Scientist: The target is a bacterial RelE/StbE family toxin, and the binder is a nanobody.

Target: MDYKIEFSKKAKKQFKSLPKLFQERLAPQINALASNPRPRGSIQLSGVEEDVYRIRVGDYRIVYEIYDKILLVWIIEMGHRREVYRKK

Starting nanobody: QVQLQESGGGLVQAGGSLRLSCAASGRTDSIRMMAWFRQTPGKEREFVAAIIRYAESTLYADSVKGRLTISRGNAKNTVSLQMNVLKPDDTAVYYCAAETWEEPNTIGYWGQGTQVTVSS

A model of the two together, with the target as the first chain:
Amino acid sequence: MDYKIEFSKKAKKQFKSLPKLFQERLAPQINALASNPRPRGSIQLSGVEEDVYRIRVGDYRIVYEIYDKILLVWIIEMGHRREVYRKK
Amino acid sequence: QVQLQESGGGLVQAGGSLRLSCAASGRTDSIRMMAWFRQTPGKEREFVAAIIRYAESTLYADSVKGRLTISRGNAKNTVSLQMNVLKPDDTAVYYCAAETWEEPNTIGYWGQGTQVTVSS
Repeated sequence: MDYKIEFSKKAKKQFKSLPKLFQERLAPQINALASNPRPRGSIQLSGVEEDVYRIRVGDYRIVYEIYDKILLVWIIEMGHRREVYRKK
Repeated sequence: QVQLQESGGGLVQAGGSLRLSCAASGRTDSIRMMAWFRQTPGKEREFVAAIIRYAESTLYADSVKGRLTISRGNAKNTVSLQMNVLKPDDTAVYYCAAETWEEPNTIGYWGQGTQVTVSS
């Protein structure tokens, strides 16, 4: 049973701003979250009240939420290392 | 605490339409997702459609794509389910559901359900 992948407005803009080579590197890793939203190496961010996860692809990280009961992965944002996850 | 109230169920002939509504009250700013589930006797509740409050993204079960549309209602904290081209297989009790930021990945709030009956 596969999760659907949806992007926030911010994440869509961030992805489209990447050079195509990086889009081609990131897309397969994002799409793999559909079959395994908590892959080995994913991290649930500590100290955050919300259920937020992070994966790394090279020097980039992708921050997302998981909605298990509706099978949805919601991509919050992505960025180069040293980017700070938006706190809420 | 969040309270959910469904409305709009009823009896309709196959091919017809109904519009369900769900109004949320209480601590509605804590809601991260609202959804519709349905249940037939002897079966578990099955997912139908969802809307993510914050980002206005929508999601549908494959069995209802193209026929059912979830949207925000006119009133704040209301969602609607427009149901078109109804089939006898759509007969079920439809429940509104919500998840909150405090208890993610657990549907903590359910409405009482509204019956939809589709006759041939």

Where do they meet?

Colleague: On the target's strands and adjoining loops, where hydrophobic Tyr67, Ile70, Leu72 and Trp74 lie beside acidic Glu50, Asp51 and Glu65. Numbering is sequential along each chain, not an antibody scheme. All structures and binding effects here are predictions, not measurements.

Scientist: Taking the starting nanobody as the template, what does Arg32 to Met, in CDR1, do to binding?

Colleague: Predicted binding falls sharply. Arginine hydrogen-bonds to the target's Ile66 backbone and rests against Tyr67. Methionine's side chain cannot donate that bond, and no reliable pose emerges.

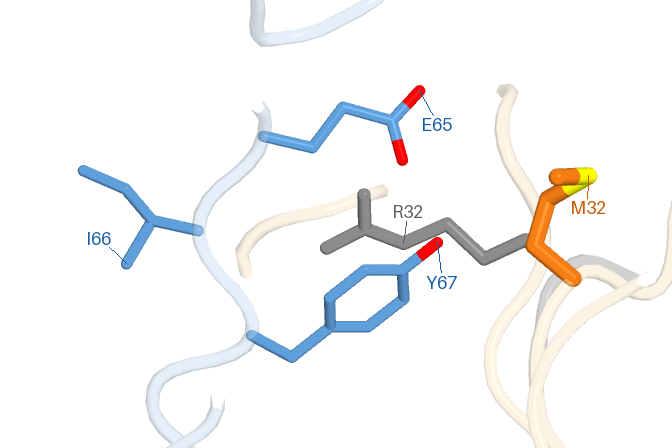
Arg32 to Met, overlaid on the template's pose, with the old side chain gray, the new orange, and target Glu65, Ile66 and Tyr67 blue. Only one of the repeated predictions is pictured each time, with dashes for its possible hydrogen bonds; only those that persist from model to model count as bonds in the text.

Scientist: True or false: Arg32 to Ser would outperform the template.

Colleague: False, it is predicted to do far worse. Serine can hydrogen-bond but is probably too short to reach the target's Ile66. Its placement is uncertain.

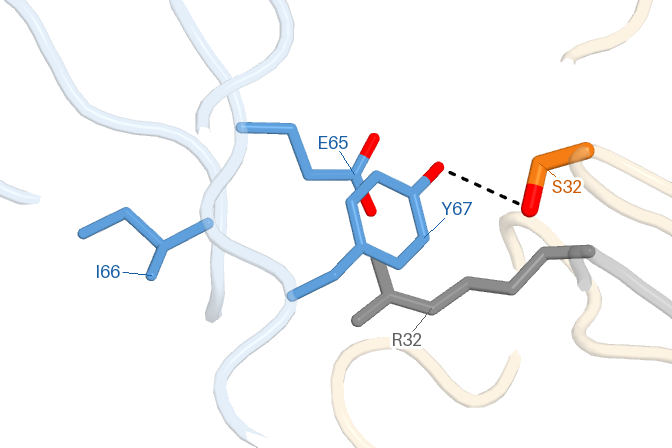
Arg32 to Ser, with target Glu65, Ile66 and Tyr67.

Scientist: Will Leu59 to Met, in CDR2, engage the target more strongly?

Colleague: No, about as strongly in the model, so leucine stays. The similarly sized methionine keeps contact with target Lys4 and Leu72 while losing Ile70.

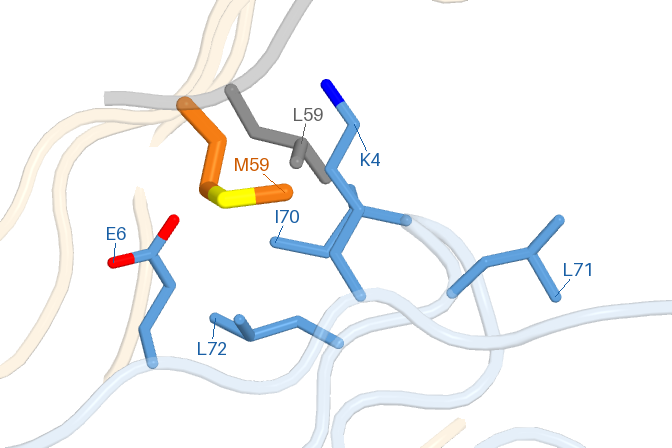
Leu59 to Met, with target Lys4, Ile70 and Leu72.

Scientist: What is the impact of Ala55 to Arg, also in CDR2?

Colleague: Computed binding strength decreases. Neither side chain touches the target consistently, so the contacts don't explain it.

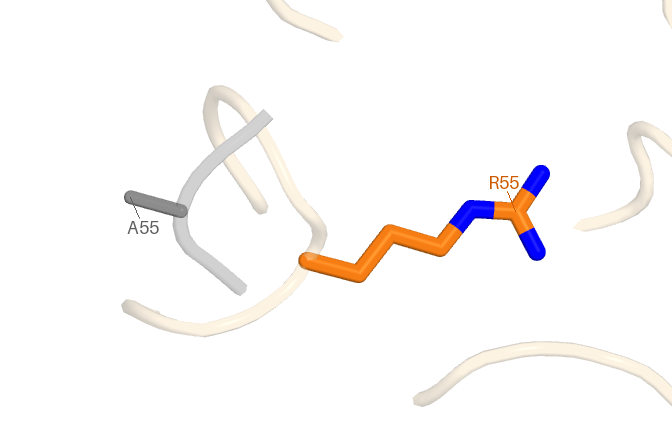
Ala55 to Arg, with the template overlaid on the new pose and no target residue nearby.

Scientist: Would Ala55 to Leu beat the template?

Colleague: No, it is expected to underperform. Alanine has no stable contact to lose, and the leucine design cannot be placed reliably. Both replacements are larger, so bulk may be the problem.

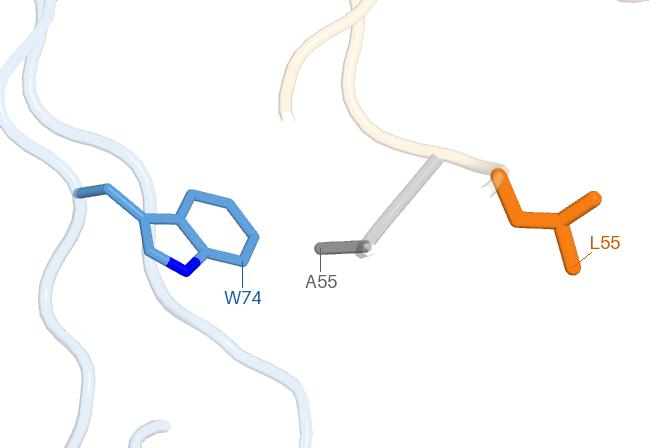
Ala55 to Leu, overlaid on the template's pose, with target Trp74.

Scientist: Will Arg32 to Lys tighten binding?

Colleague: No, predicted binding is much weaker, with no dependable pose. Lysine keeps the charge, so arginine's reach and flat guanidinium group probably matter against target Ile66 and Tyr67.

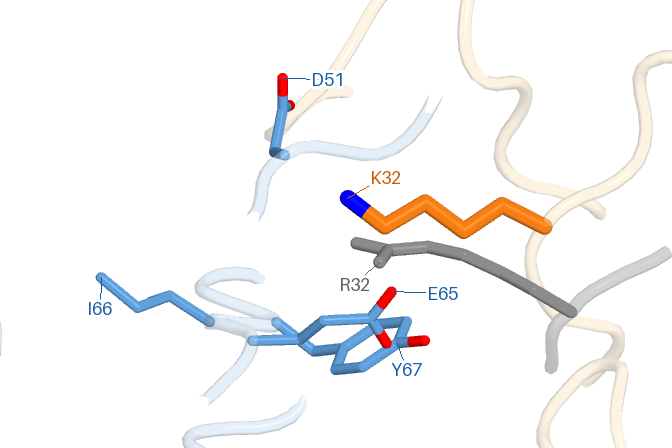
Arg32 to Lys, with target Asp51, Glu65, Ile66 and Tyr67.

Scientist: How does Asp29 to Ser, in CDR1, affect binding?

Colleague: Modelled binding is essentially unaffected, and the template stands. Neither residue makes a lasting contact with the target.

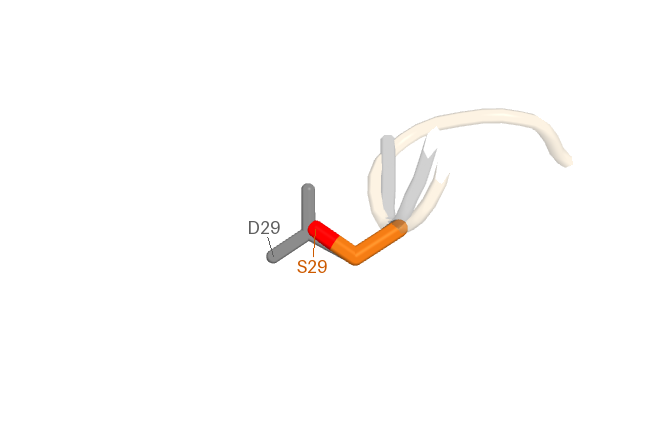
Asp29 to Ser, with the template overlaid on the new pose and no target residue nearby.

Scientist: True or false: Asp29 to Ser, plus Ile52 to Leu and Ser57 to Phe in CDR2, would outperform the template.

Colleague: True, it is predicted to bind better, and it becomes the template. Leu52 keeps isoleucine's contacts with target Tyr67, Leu72 and Trp74. Ser57 touches only Trp74, whereas Phe57 also reaches target Glu6 and Leu72. Ser29 makes no steady contact. Fuller coverage of the hydrophobic patch may explain the gain, but neither CDR2 change is tested alone.

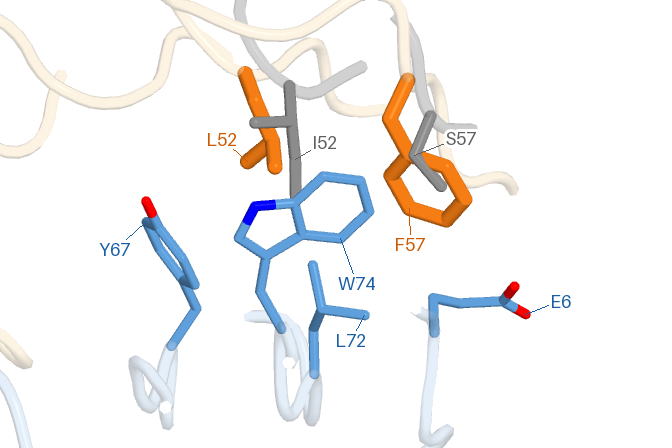
Ile52 to Leu and Ser57 to Phe, with target Glu6, Tyr67, Leu72 and Trp74.

Scientist: Will Tyr54 to Arg, in CDR2, let the binder hold on more strongly?

Colleague: Yes, far more strongly in the prediction, and the change is kept. Tyrosine has no regular partner, while arginine lies against target Glu49, forming a salt bridge with its carboxylate and a hydrogen bond with its backbone. A long, positive side chain seems to suit this acidic loop. The binder's Asn105 also trades a hydrogen bond with target Asp51 for one with Ile66's backbone.

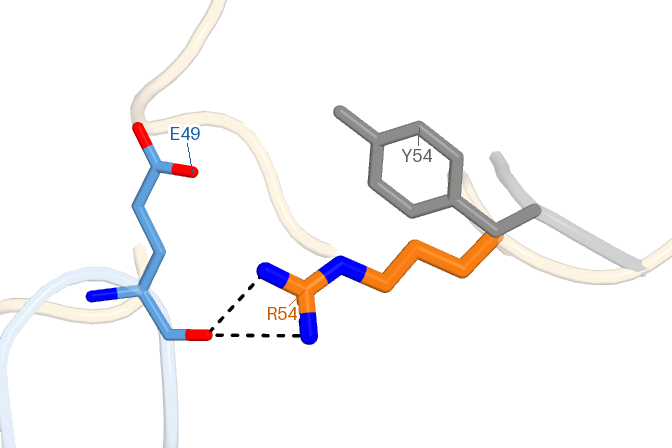
Tyr54 to Arg, with target Glu49.

Scientist: What is the combined effect of Ser29 to Asn, Arg54 to Lys and, in CDR3, Ile107 to Phe?

Colleague: Predicted binding drops steeply. In this template Ser29 hydrogen-bonds to target Glu49, which asparagine only grazes. Lys54 keeps the bond to Glu49's backbone but loses the packing and salt bridge. Phe107 still meets target Lys69, while the binder's Asn105 loses its bond to Ile66. No single change can be blamed.

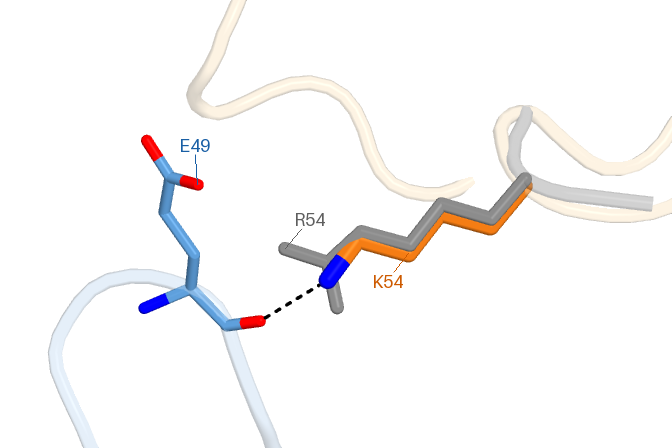
Arg54 to Lys, with target Glu49.

Scientist: True or false: Ile107 to Tyr alone would beat the template.

Colleague: False, it is computed to do far worse. Isoleucine sits against target Lys69, and the tyrosine design has no trustworthy pose. A large ring may not fit beside that loop.

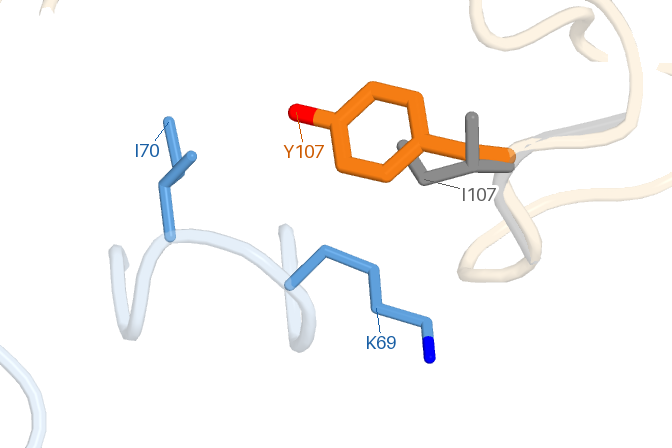
Ile107 to Tyr, with target Lys69 and Ile70.

Scientist: Will Met33 to Ala in CDR1, Arg54 to Asn, and Gly108 to Ala in CDR3 strengthen binding?

Colleague: No, expected binding is far weaker, and the pose is unresolved. In the template, Met33 covers target Tyr67 and Ile70, Arg54 holds target Glu49, and Gly108 has no steady partner. Shortening the first two plausibly removes packing and charge pairing, but the three effects cannot be separated.

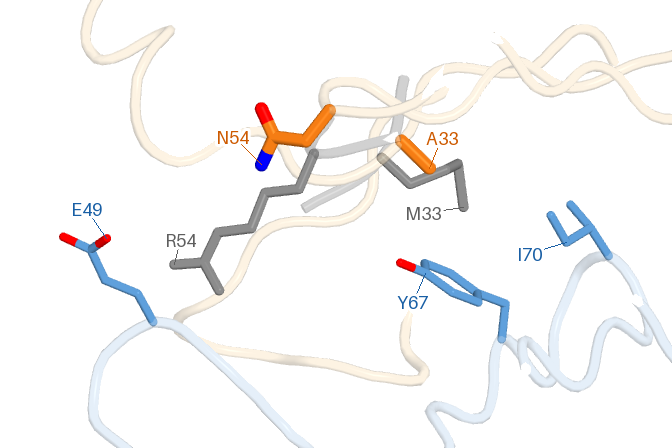
Met33 to Ala and Arg54 to Asn, with target Glu49, Tyr67 and Ile70.

Scientist: What does Glu56 to Gly, in CDR2, do?

Colleague: Predicted binding strength increases, making this the template. Neither residue contacts the target steadily. The binder's Trp101 gains packing against target Asp51, while Arg54 keeps only its backbone bond to Glu49, losing the salt bridge and packing. Removing negative charge near an acidic surface, or freeing the loop, might help, though the contacts don't settle it.

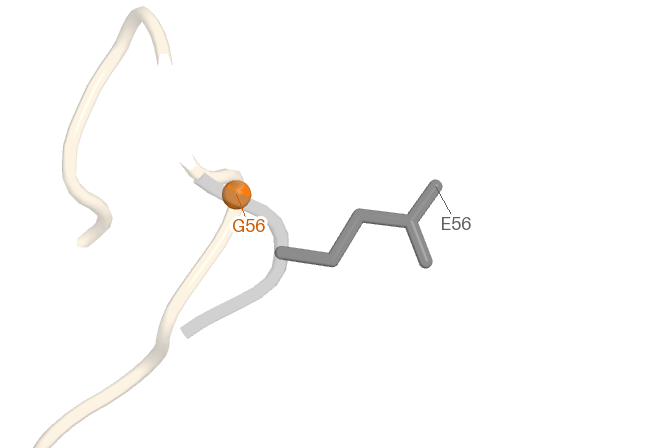
Glu56 to Gly, with no target residue close enough to draw.

Scientist: Would Pro104 to Trp, in CDR3, outperform that template?

Colleague: No, it underperforms in the model. Proline touches target Asp51, whereas tryptophan lies against Ser46, Gly47 and Val48. The binder's Met33 and Phe37 gain packing around target Lys69, but Arg54 and Asn105 lose their hydrogen bonds to the target's backbone. The new packing apparently does not compensate.

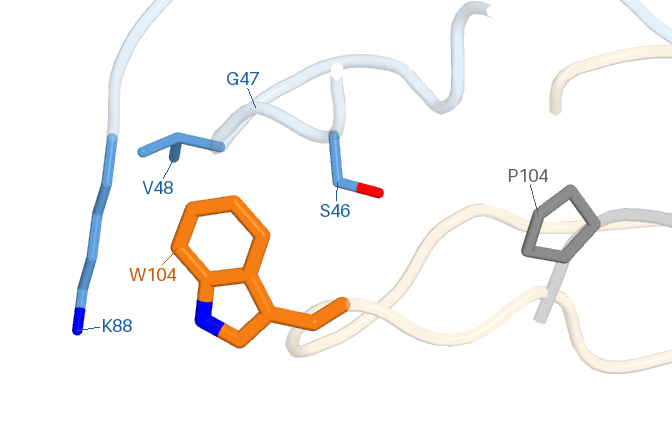
Pro104 to Trp, with the template overlaid on the new pose beside target Ser46, Gly47 and Val48.

Scientist: Will Ile107 to Gln engage the target more strongly?

Colleague: No, much less strongly, by prediction. Polar glutamine gives up isoleucine's contact with target Lys69. The binder's Arg54 and Asn105 again lose their backbone bonds, although its Arg32 gains a salt bridge to Asp51 and its Met33 and Phe37 reach Lys69. A compact hydrophobic residue here may help seat CDR3.

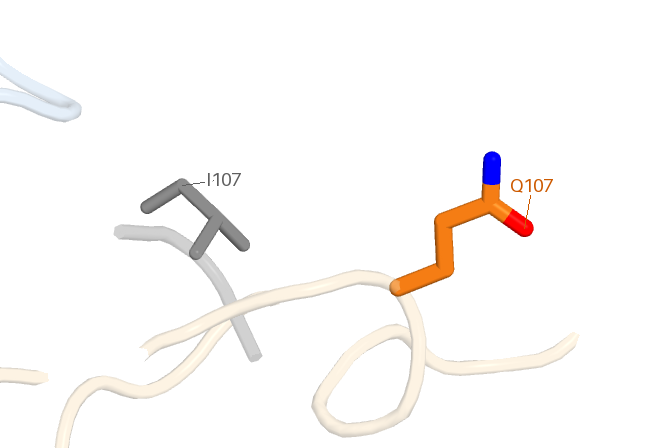
Ile107 to Gln, with the template overlaid on the new pose and no target residue nearby.

Scientist: What is the impact of Phe57 to Met?

Colleague: Computed binding is about the same, so phenylalanine stays. Methionine covers the same target residues, Glu6, Leu72 and Trp74, suggesting that a ring is not essential. The binder's Arg32 also gains a salt bridge to target Asp51.

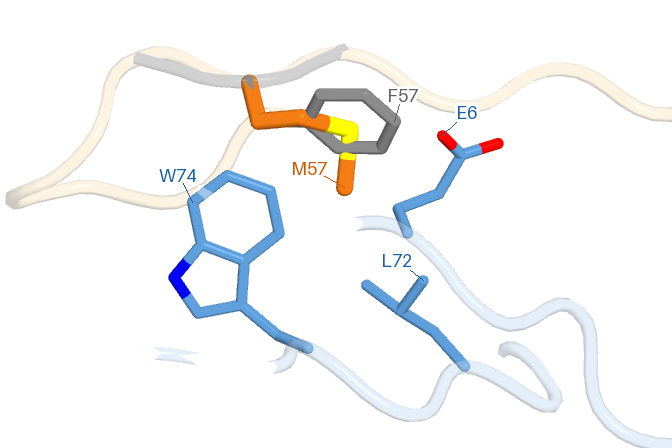
Phe57 to Met, with target Glu6, Leu72 and Trp74.

Scientist: True or false: Ser29 to Phe, Arg54 to Ser and, in CDR3, Glu103 to Lys would together beat the template.

Colleague: False, predicted binding is far worse. Position 29 loses its faint contact with target Glu49, and Ser54 bonds and packs with target Trp74 instead of holding Glu49. Position 103 has no stable contact either way. The binder's Ala55 loses its template contact with Trp74, and its Asn105 loses the Ile66 bond. Releasing the acidic loop may contribute, but that change is not isolated.

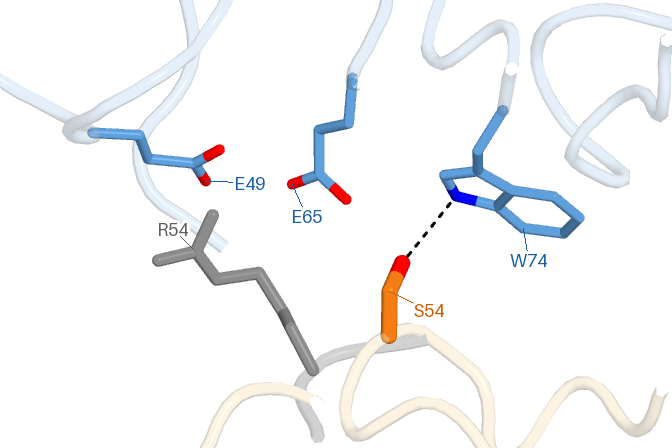
Arg54 to Ser, with target Glu49, Glu65 and Trp74.

Scientist: Will Arg32 to Thr give a stronger hold?

Colleague: No, a much weaker one in the model. Threonine only brushes target Tyr67 and loses the Ile66 bond. The binder's Arg54, Trp101 and Asn105 also let go of target Glu49, Asp51 and Ile66, respectively, suggesting that Arg32 steadies the wider interface.

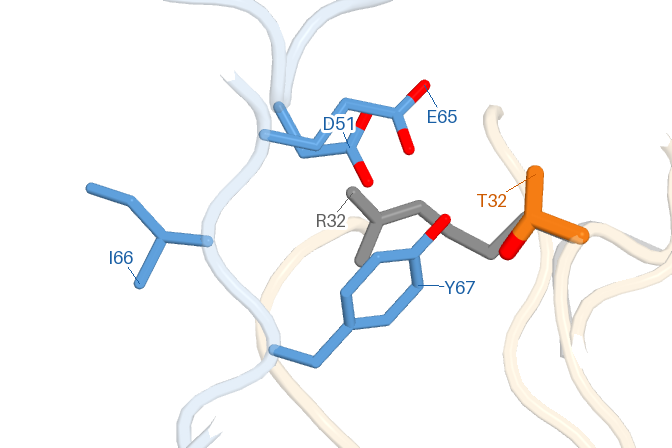
Arg32 to Thr, with target Asp51, Glu65, Ile66 and Tyr67.

Scientist: How do Leu52 to Phe, Ala55 to Trp and, in CDR3, Trp101 to Arg affect binding?

Colleague: Predicted binding decreases greatly, leaving no credible pose. In the template, Leu52 fits against target Tyr67, Leu72 and Trp74, Ala55 touches Trp74, and Trp101 spans target Glu49, Glu50, Asp51 and Glu65. Larger rings may crowd CDR2, and arginine, despite its complementary charge, may not replace tryptophan's broad face. Their separate roles are unknown.

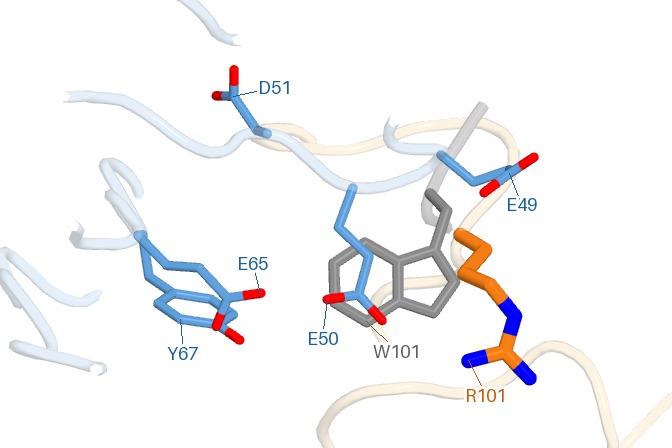
Trp101 to Arg, with target Glu49, Glu50, Asp51, Glu65 and Tyr67.

Scientist: Which design is best overall?

Colleague: The one carrying Asp29 to Ser, Ile52 to Leu, Tyr54 to Arg, Glu56 to Gly and Ser57 to Phe. It is predicted to bind far better than the start, with a confidently modelled interface.

Its sequence: QVQLQESGGGLVQAGGSLRLSCAASGRTSSIRMMAWFRQTPGKEREFVAAILRRAGFTLYADSVKGRLTISRGNAKNTVSLQMNVLKPDDTAVYYCAAETWEEPNTIGYWGQGTQVTVSS

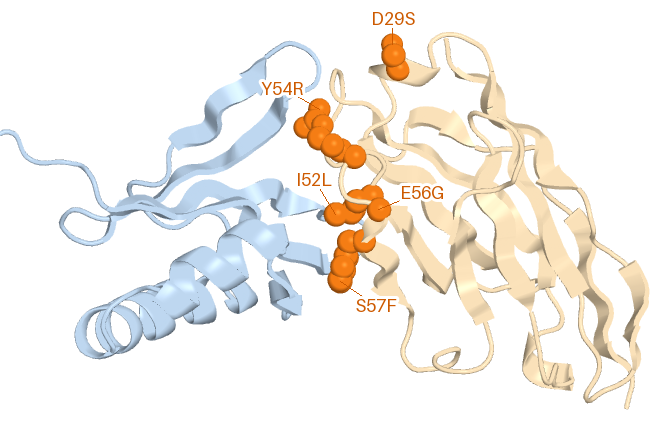
The final complex, with the target pale blue, the binder pale orange and side chains that differ from the start as orange spheres.

Scientist: What does this target want from a binder?

Colleague: The predictions favor Arg32 against the target's Ile66 backbone and Tyr67, and Arg54 reaching target Glu49. On the hydrophobic patch, they favor nonpolar binder residues: Met33, Leu52, phenylalanine or methionine at 57, and leucine or methionine at 59. Nearby, they prefer a small Ala55, and glycine over glutamate at 56. In CDR3, the best design keeps Trp101 and Pro104 against the acidic patch, Asn105 bonded to the backbone of target Ile66 and Asp68, and Ile107 against target Lys69.

They disfavor replacing the binder's Arg32, even with lysine, enlarging 55, putting tryptophan at 104, or putting tyrosine or glutamine at 107. New packing appears to be a poor trade when it costs hydrogen bonds to the target's backbone.